Side-chain swaps in a minibinder against a MarR family regulator

The starting design is a 68-residue minibinder with three helices, modelled against a MarR family transcriptional regulator from Bacillaceae.

Starting design: MPKIKKPTKAQREEARRIARSFRSRAKEPISLEEAAEKLLMPVAHSEGGPWRERDIAAAGQLIIEAVQ

Target: MKIELGITYPQYLVLLVLWEKEKISVKGLGEELYLDSGTLTPVLKRLEERGLIIRERSKEDERSVIITLTTEGNEFKEKVTLIPNAVFDKTGCNEEEIQSYNKSIRNLLNMLTSEQ

Backbone model:
């Protein structure tokens, strides 16, 4: 991911939220991604340096920081949608093997998110 | 809302096993971290269910950390 698109996985997750919501506070973003502000701040700084987002204090609550997409950030979505299945191109995996990996990863993710 | 759990020892071992398996198929050397990141990509783009609530995204980060 990072090598091909120049972003990390956490940066990508932030963009996925913003492509859906277009605007969100840092607190709201942490709630959506289950990440604390200490983890998010460096991620957001990198995305801002890339010109993909803007960070601004809320006029309604100066303690709140609002994240919005730039035009470039919105356009970046098209680049990402062409990449996912390409991760298997250099592995020789056939379709059945690809689906097996996807199932294993999805199963593990579901175990980590199950309600108790 | 569902709460994301820290991986158990068994889950960490499973994550590493899957990542090692993928790494063994790659034509060029990659780290376990890179393998885990690549494996999460297609699932992160899939539709429906827990992914749309973003719980899967944060859990994916824990998997990447677990293989380090």
């Amino acid at each position: 991911m990072k090598i091909e698109l120049g972003i990390t996985y956490p940066q990508y997750l932030v963009l996925l939220v913003l492509w859906e919501k277009e605007k969100i506070s840092v607190k709201g973003l942490g709630e959506e991604l289950y990440l604390d502000s200490g983890t998010l701040t460096p991620v957001l700084k990198r995305l801002e340096e890339r010109g993909l987002i803007i960070r601004e204090r809320s006029k309604e609550d100066e303690r709140s920081v609002i994240i919005t997409l730039t035009t470039e950030g919105n356009e970046f979505k098209e680049k990402v949608t062409l990449i996912p299945n390409a991760v298997f191109d250099k592995t020789g995996c056939n379709e059945e093997e690809i689906q097996s990996y996807n199932k294993s990863i999805r199963n593990l993710l579901n175990m980590l998110t199950s309600e108790q | 809302m569902p709460k994301i759990k820290k991986p158990t020892k068994a889950q960490r071992e499973e994550a590493r096993r899957i990542a090692r398996s993928f790494r063994s198929r790659a034509k060029e050397p990659i780290s376990l971290e890179e393998a885990a990141e690549k494996l999460l990509m297609p699932v992160a783009h899939s539709e429906g269910g827990p992914w749309r609530e973003r719980d899967i995204a944060a859990a994916g980060q824990l998997i990447i950390e677990a293989v380090q």

Binder helix 1 lies along target Y101 and its neighbours, and its R25 forms a salt bridge with target E97. Helix 2 sets L39, L40, P42 and V43 against a largely nonpolar surface that includes target Y9, P84, V87 and I105, while its H45 hydrogen-bonds to target Y12. Helix 3 meets target L13, L33, Y34, L109 and L112.

However plausible they look, all structures and binding effects here are computed predictions, not measurements. Each candidate is built on and compared with the template, meaning the best design up to that point. All swaps are in the binder.

1. A26→L enlarges a loop alanine that only grazes target K90 and T91. Once this swap is adopted, the binder is predicted to bind much as before, and the template stays. The leucine rests against both residues, but neighbouring binder K27 loses its backbone hydrogen bond and contact with target K90. Gain and loss probably cancel.

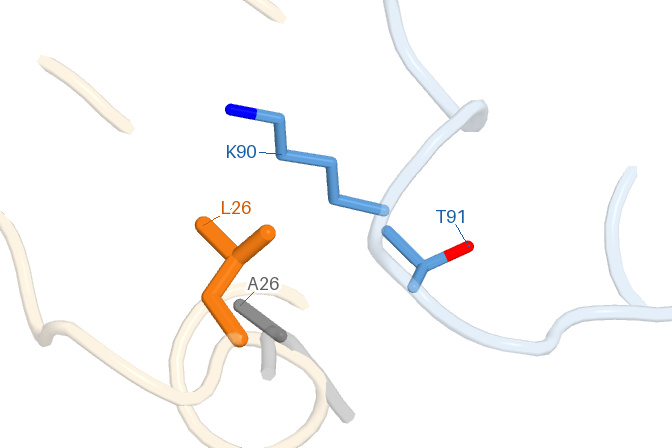
A26→L beside target K90 and T91, with the old side chain in gray, the new one in orange and target residues in blue. The close-ups each come from a single predicted structure, whose polar contacts are dashed; the text goes by what most predictions agree on, which may be fewer bonds.

2. H45→E replaces the helix 2 histidine that hydrogen-bonds to target Y12 and lies against Y12, V80 and P84. The computed call is that binding is flat, so the template stands. Glutamate keeps the hydrogen bond and the V80 contact, which suggests that a polar partner for the tyrosine matters more than the histidine ring.

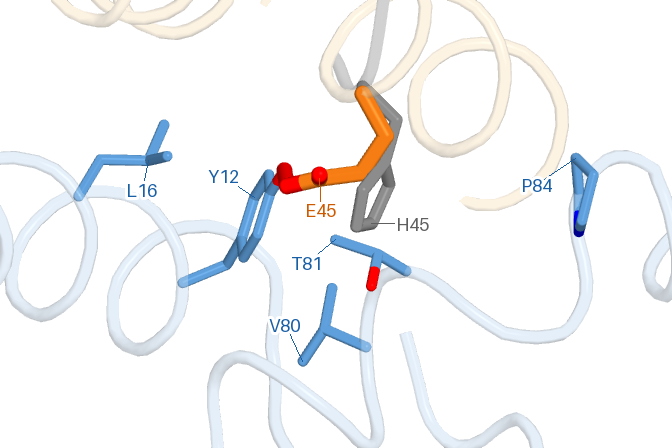
H45→E among target Y12, L16, V80, T81 and P84.

3. F22→L/R25→Y/E53→V/Q61→A alters helices 1 and 3. F22 sits against target F88, T91 and Y101, and R25 bonds to target E97 and the G92 backbone. E53 has no lasting partner, and Q61 skims target Y9 and P10. Compared with the template, this candidate produces far looser predicted binding and is dropped. It has no reliable modelled position on the target. Losing an aromatic ring and a salt bridge together is a plausible cause, though no swap is isolated.

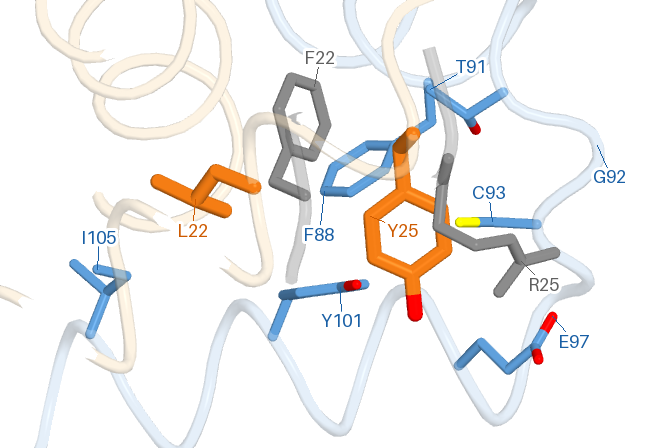
R25→Y and F22→L overlaid on the template's pose, near target F88, T91, G92, E97 and Y101.

4. K6→E/I18→Y/I56→H/Q61→S touches both ends of the binder. I18 lies on target Y101, S104 and I105, and I56 on target L109. Loop residue K6 only brushes target L112, as Q61 does Y9 and P10. These swaps may leave the binder about as potent as the template, by prediction, and are not kept. Binder Y18 gives up target Y101, while H56 holds L109 and adds a hydrogen bond to target N110, possibly an even trade.

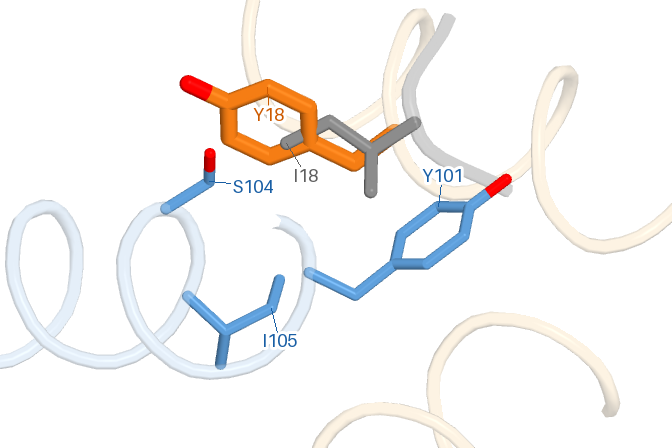
I18→Y beside target Y101, S104 and I105.

5. E37→L/P42→T/R54→W/A59→G changes helices 2 and 3. E37 touches target Y9, P42 touches P84 and V87, and A59 touches L112, while R54 has no regular partner. Incorporating the set is not expected to alter affinity much, and the template remains. Binder L37 adds target I3, W54 finds L16 and V17, and T42 shifts to I98, but G59 nearly lets go of L112. The new nonpolar contacts may merely replace those given up.

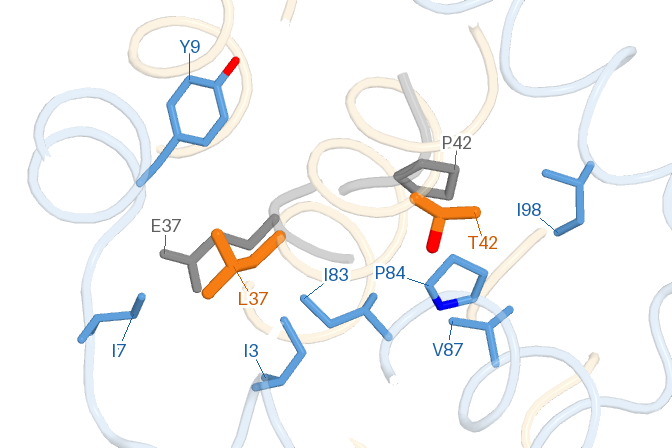
P42→T and E37→L with target I3, Y9, P84, V87 and I98.

6. Q11→I/E37→D/K38→H/A58→V spans all three helices. Q11 rests on target L108, E37 on Y9 and A58 on Y34, while K38 touches target V87 and forms a salt bridge with E4. With these swaps adopted, the binder is predicted to bind far more loosely, so they are discarded. No dependable complex emerges, leaving no contacts to explain the result. Aspartate and β-branched residues suit helices less well than the residues they replace, which could contribute.

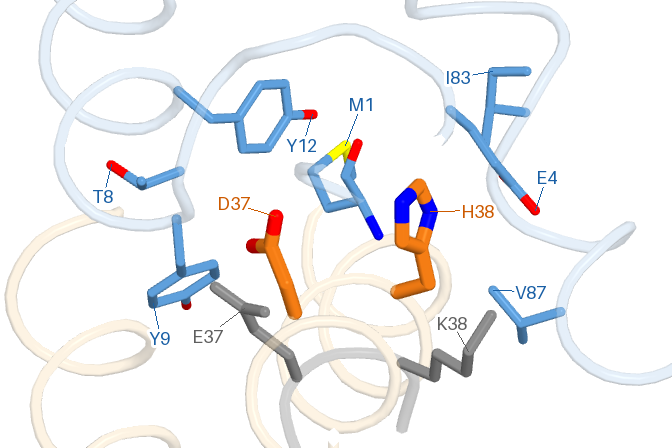
K38→H and E37→D overlaid on the template's pose, near target E4, T8, Y9 and V87.

7. Q11→N shortens the helix 1 side chain that rests on target L108. The predicted call is no real change in binding, and the template is retained. Asparagine only skims target L108, M111 and L112, while binder R54 picks up a salt bridge with target E32. The glutamine's contact appears dispensable.

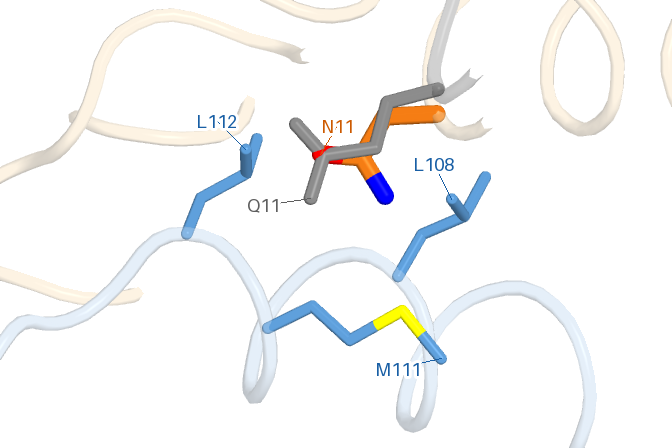
Q11→N near target L108, M111 and L112.

8. K5→M changes a loop residue whose backbone hydrogen-bonds to that of target L112. Set against the template, it produces equivalent predicted binding and is not carried forward. Methionine keeps the bond and adds side-chain contact with L112. The useful link here is probably the backbone one, which either residue can supply.

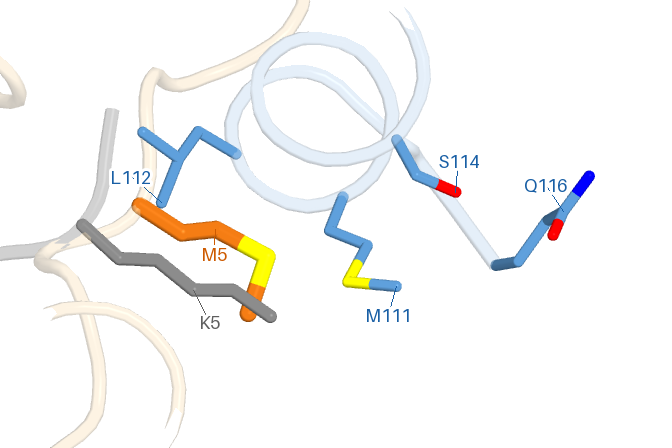
K5→M beside target M111, L112, S114 and Q116.

9. Q11→N/H45→E/E53→P/I56→L combines two earlier swaps with two in helix 3. Q11 touches target L108, H45 bonds to Y12 and lies on V80 and P84, I56 touches L109, and E53 is unpartnered. The set may render the binder more potent, according to the prediction, and it becomes the template.

Binder P53 now meets target V17, and L56 lies against target L13 with a backbone hydrogen bond to Y9. N11 makes only glancing contact, and E45 keeps V80 but lacks the Y12 bond in this model. Since Q11→N and H45→E are each neutral alone, a better-seated helix 3 is a reasonable guess, but no single swap can be credited.

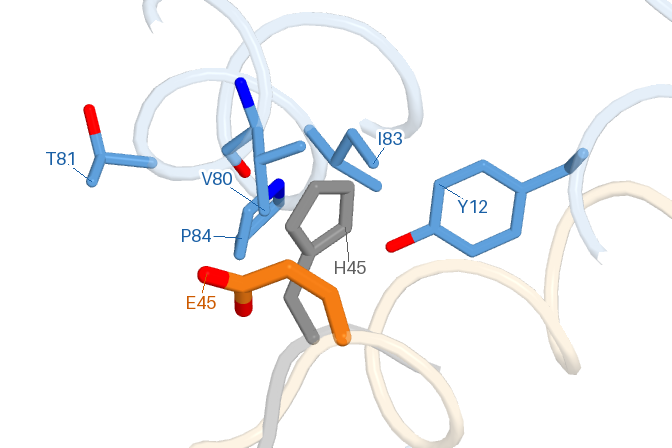
H45→E among target Y12, V80, T81, I83 and P84.

10. E37→I replaces a helix 2 glutamate that now touches target T8 and Y9 and hydrogen-bonds to the Y9 backbone. Incorporating it is predicted to reduce affinity, and it is rejected. Isoleucine reaches target M1, I3 and Y9 but cannot make the bond, and binder L56 slips off target L13. Leucine is tolerated here in candidate 5, among other swaps and on a template without that bond. The cost may therefore lie in the lost bond or in β-branching, more than in nonpolar character.

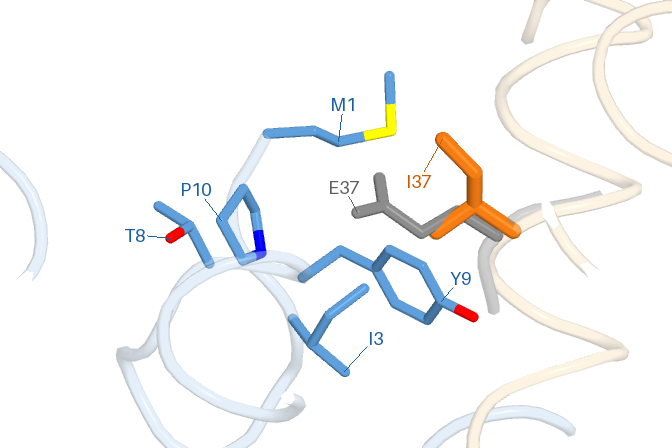
E37→I with target M1, I3, T8, Y9 and P10.

11. R25→M/M41→Y/A44→M/L62→I alters each helix. R25 bonds to target E97 and the G92 backbone, M41 lies on T8 and Y9, A44 sits against Y12, and L62 grazes L112. Once they are in place, the binder is modelled as binding more loosely, and the template holds. Binder Y41 spreads over target L5, Y9, Y12 and V87, and I62 settles on L112. However, M25 keeps only target C93 and M44 leaves Y12. These losses seem to outweigh the added contact, though their shares are unknown.

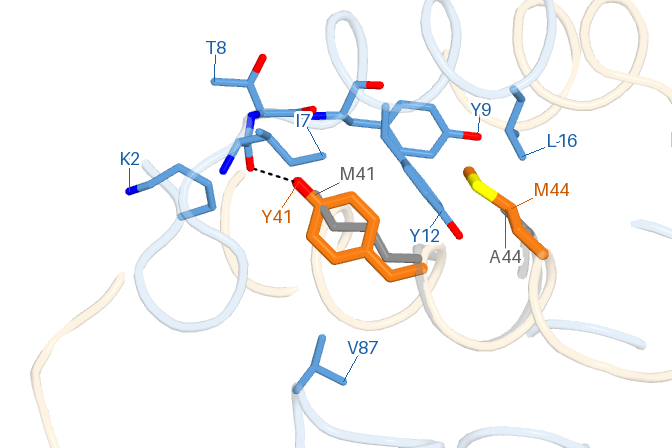
M41→Y and A44→M near target T8, Y9, Y12, L16 and V87.

12. K3→Q/E28→Q/G60→V/I63→V changes two loop positions and two in helix 3. K3 bonds through its backbone to target S114, and E28 forms a salt bridge with target K90. G60 lies just within reach of target Y9 and L109, and I63 nestles against L108, L109 and L112. The computed call is that binding is sharply down, so nothing is kept. The model cannot place this candidate with any certainty. Valine may crowd the space that glycine leaves, but the lost charge pair or the shorter residue 63 could also be responsible.

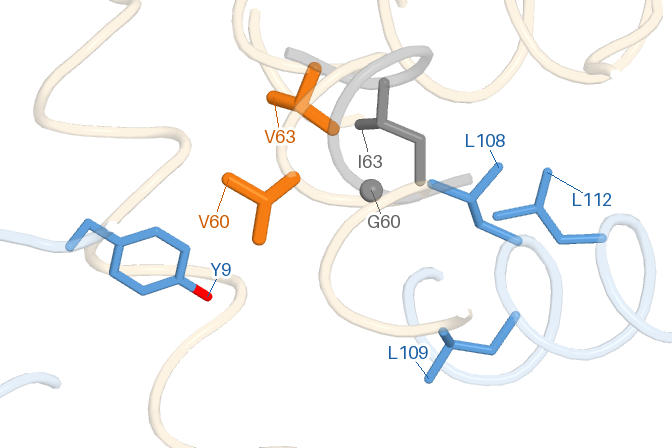
I63→V and G60→V with target Y9, L108, L109 and L112.

13. A44→T adds a hydroxyl and a methyl to the helix 2 alanine facing target Y12. Relative to the template, it produces much looser predicted binding and is set aside. Threonine makes no lasting contact, binder F22 and L39 both lose target F88, and I18 loses target Y101. Such distant losses suggest that a branched, polar side chain here disturbs how the helices sit.

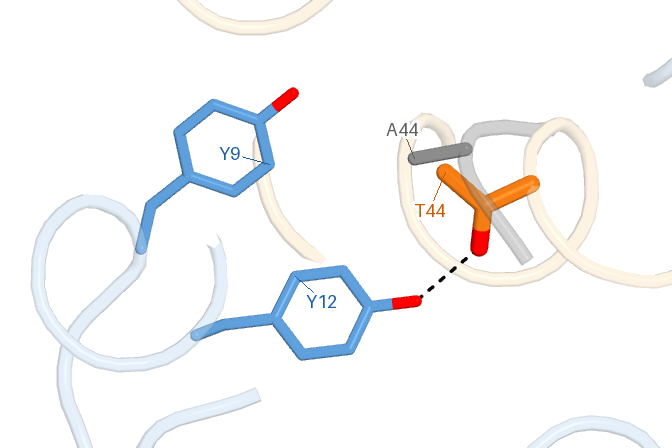
A44→T beside target Y9 and Y12.

14. P42→L replaces the helix 2 proline that lies against target I83, P84 and V87. The model suggests this may make the binder more potent, and the candidate becomes the template. Leucine keeps P84 and V87 while extending to target I98, and binder M41 gains target Y12 and I83, although F22 and L39 lose F88. Threonine in candidate 5 reaches I98 but gives up the proline's contacts. Leucine probably helps by spanning the nonpolar patch, and removing a proline may also steady the helix.

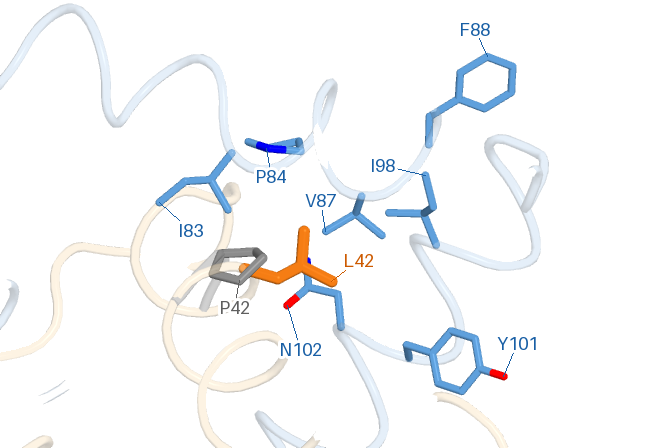
P42→L among target I83, P84, V87, F88 and I98.

15. L56→A trims the helix 3 leucine that touches target L13 and bonds through its backbone to target Y9. Incorporating it is expected to leave affinity about the same, and the template keeps leucine. Alanine loses L13 but retains the bond, so the backbone's placement seems to count for more than the side chain's size.

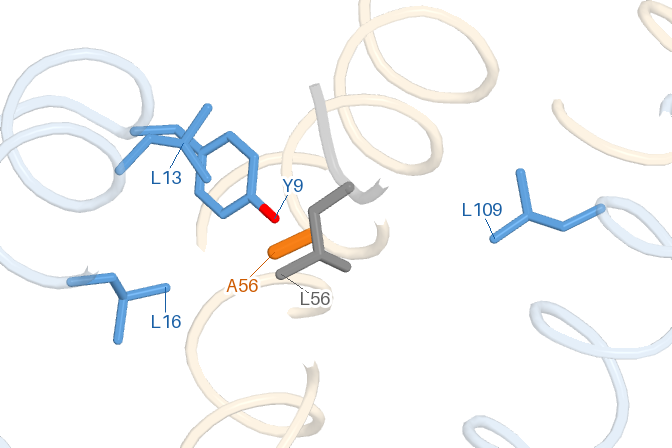
L56→A near target Y9, L13, L16 and L109.

16. E45→M replaces a glutamate that, in the current template, hydrogen-bonds to target Y12 and lies against Y12, V80 and I83. With methionine adopted, the binder is predicted to bind more loosely, so glutamate stays. The new side chain touches target L5 and Y12 but gives up the bond, V80 and I83. Histidine and glutamate perform alike here and both can bond to the tyrosine, which points to a preference for a polar group.

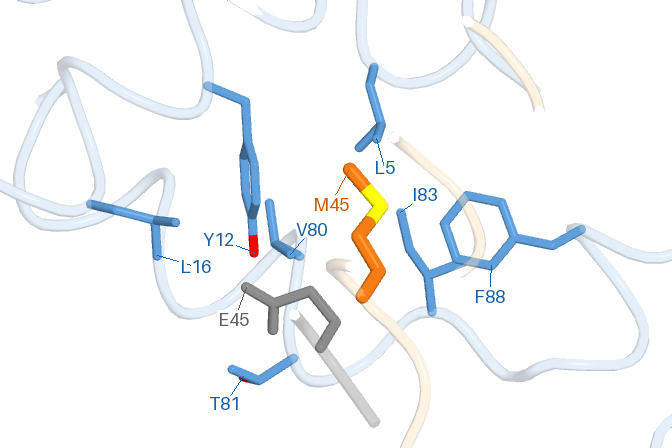
E45→M with target L5, Y12, V80 and I83.

17. K38→I changes a helix 2 lysine that by now has no regular partner, its early contacts with target E4 and V87 having lapsed. The predicted call is that binding is up, and this candidate becomes the template. Isoleucine rests on target M1, and binder R25 regains its hydrogen bond to the target G92 backbone. Exchanging an idle charge for a nonpolar contact is the likely benefit, though that contact is a modest one at the tip of the target chain.

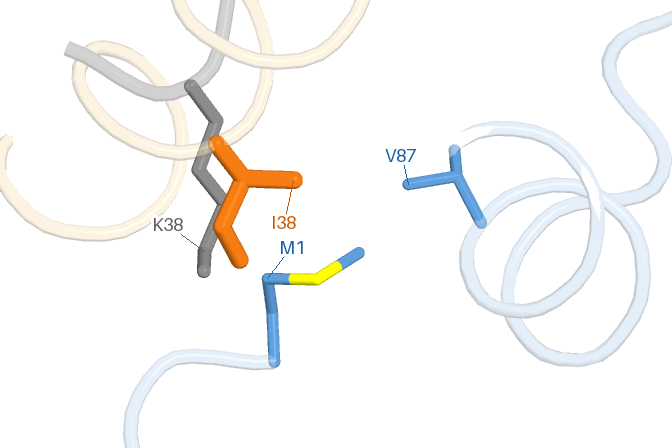
K38→I beside target M1 and V87.

18. S21→V/F22→H/G48→Q/R54→S alters helix 1, a loop and helix 3. S21 and the F22 backbone hydrogen-bond to target Y101, and the F22 ring also covers target V87, T91 and C93. The G48 backbone bonds to target N102, and R54 bonds to target E32 and Y34. Compared with the template, the set produces far looser predicted binding and is abandoned.

Binder V21 hardly reaches target Y101, and H22 touches nothing else. Q48 meets target Q99 and N102 without the backbone bond, and S54 merely rests on Y34. Losing the hold around Y101 probably matters, but the other broken bonds cannot be separated from it.

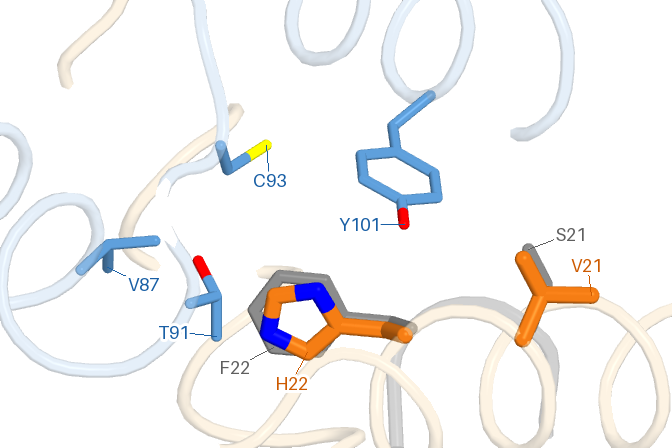
F22→H and S21→V with target V87, T91, C93 and Y101.

19. A44→F puts an aromatic ring in place of the alanine facing target Y12. It may render the binder less potent, by prediction, and alanine is retained. Phenylalanine meets target L16 instead, and binder G49 and P50 lose their backbone hydrogen bonds to target R106. Methionine, threonine and phenylalanine all lose the Y12 contact, suggesting that this spot suits only a small side chain.

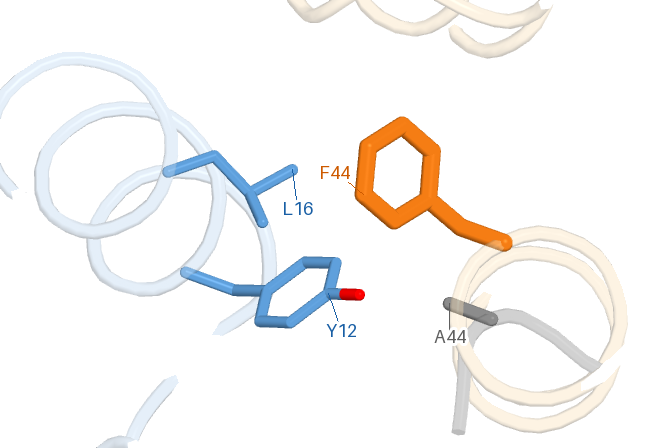
A44→F beside target Y12 and L16.

The best design overall is candidate 17, which carries Q11→N/K38→I/P42→L/H45→E/E53→P/I56→L. It is predicted to bind far better than the starting design, and its interface is modelled with confidence.

Final design: MPKIKKPTKANREEARRIARSFRSRAKEPISLEEAAEILLMLVAESEGGPWRPRDLAAAGQLIIEAVQ

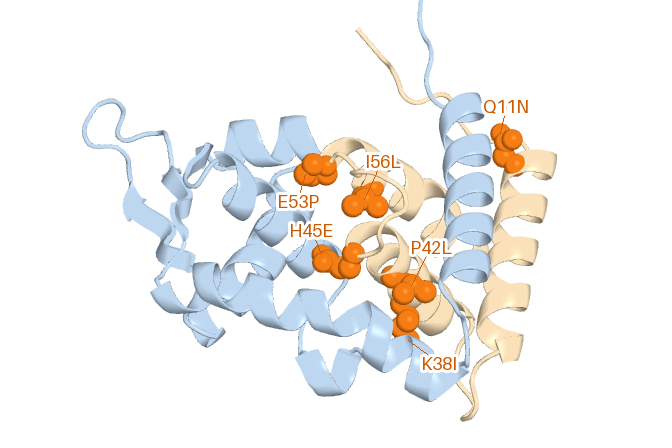
The whole final complex, with the target in pale blue, the binder in pale orange and side chains that differ from the start as orange spheres.

For this target, the predictions favor a nonpolar binder helix 2 with well-placed polar partners, and single swaps give the clearest evidence. Binder position 42 favors leucine reaching across target P84, V87 and I98, and position 38 favors isoleucine over an unpaired lysine. Position 44 does best as alanine against target Y12. Position 45 favors a hydrogen-bonding partner for that tyrosine, and position 37 favors glutamate over isoleucine beside target Y9. Binder L39, L40 and V43 complete this face around target I105, but are never varied.

On helix 1, the predictions favor keeping a small hydroxyl at 21 and a nonpolar ring at 22 around target Y101, with arginine at 25 for target E97. On helix 3, they favor proline at 53 near target L16 and V17. This advice rests on grouped swaps and is less certain. Positions 5, 11, 26 and 56 each accept a single swap with little predicted effect.

The changes to avoid are larger or branched residues at 44 and nonpolar swaps that remove a working hydrogen bond or salt bridge. Extra contact alone often brings no predicted gain.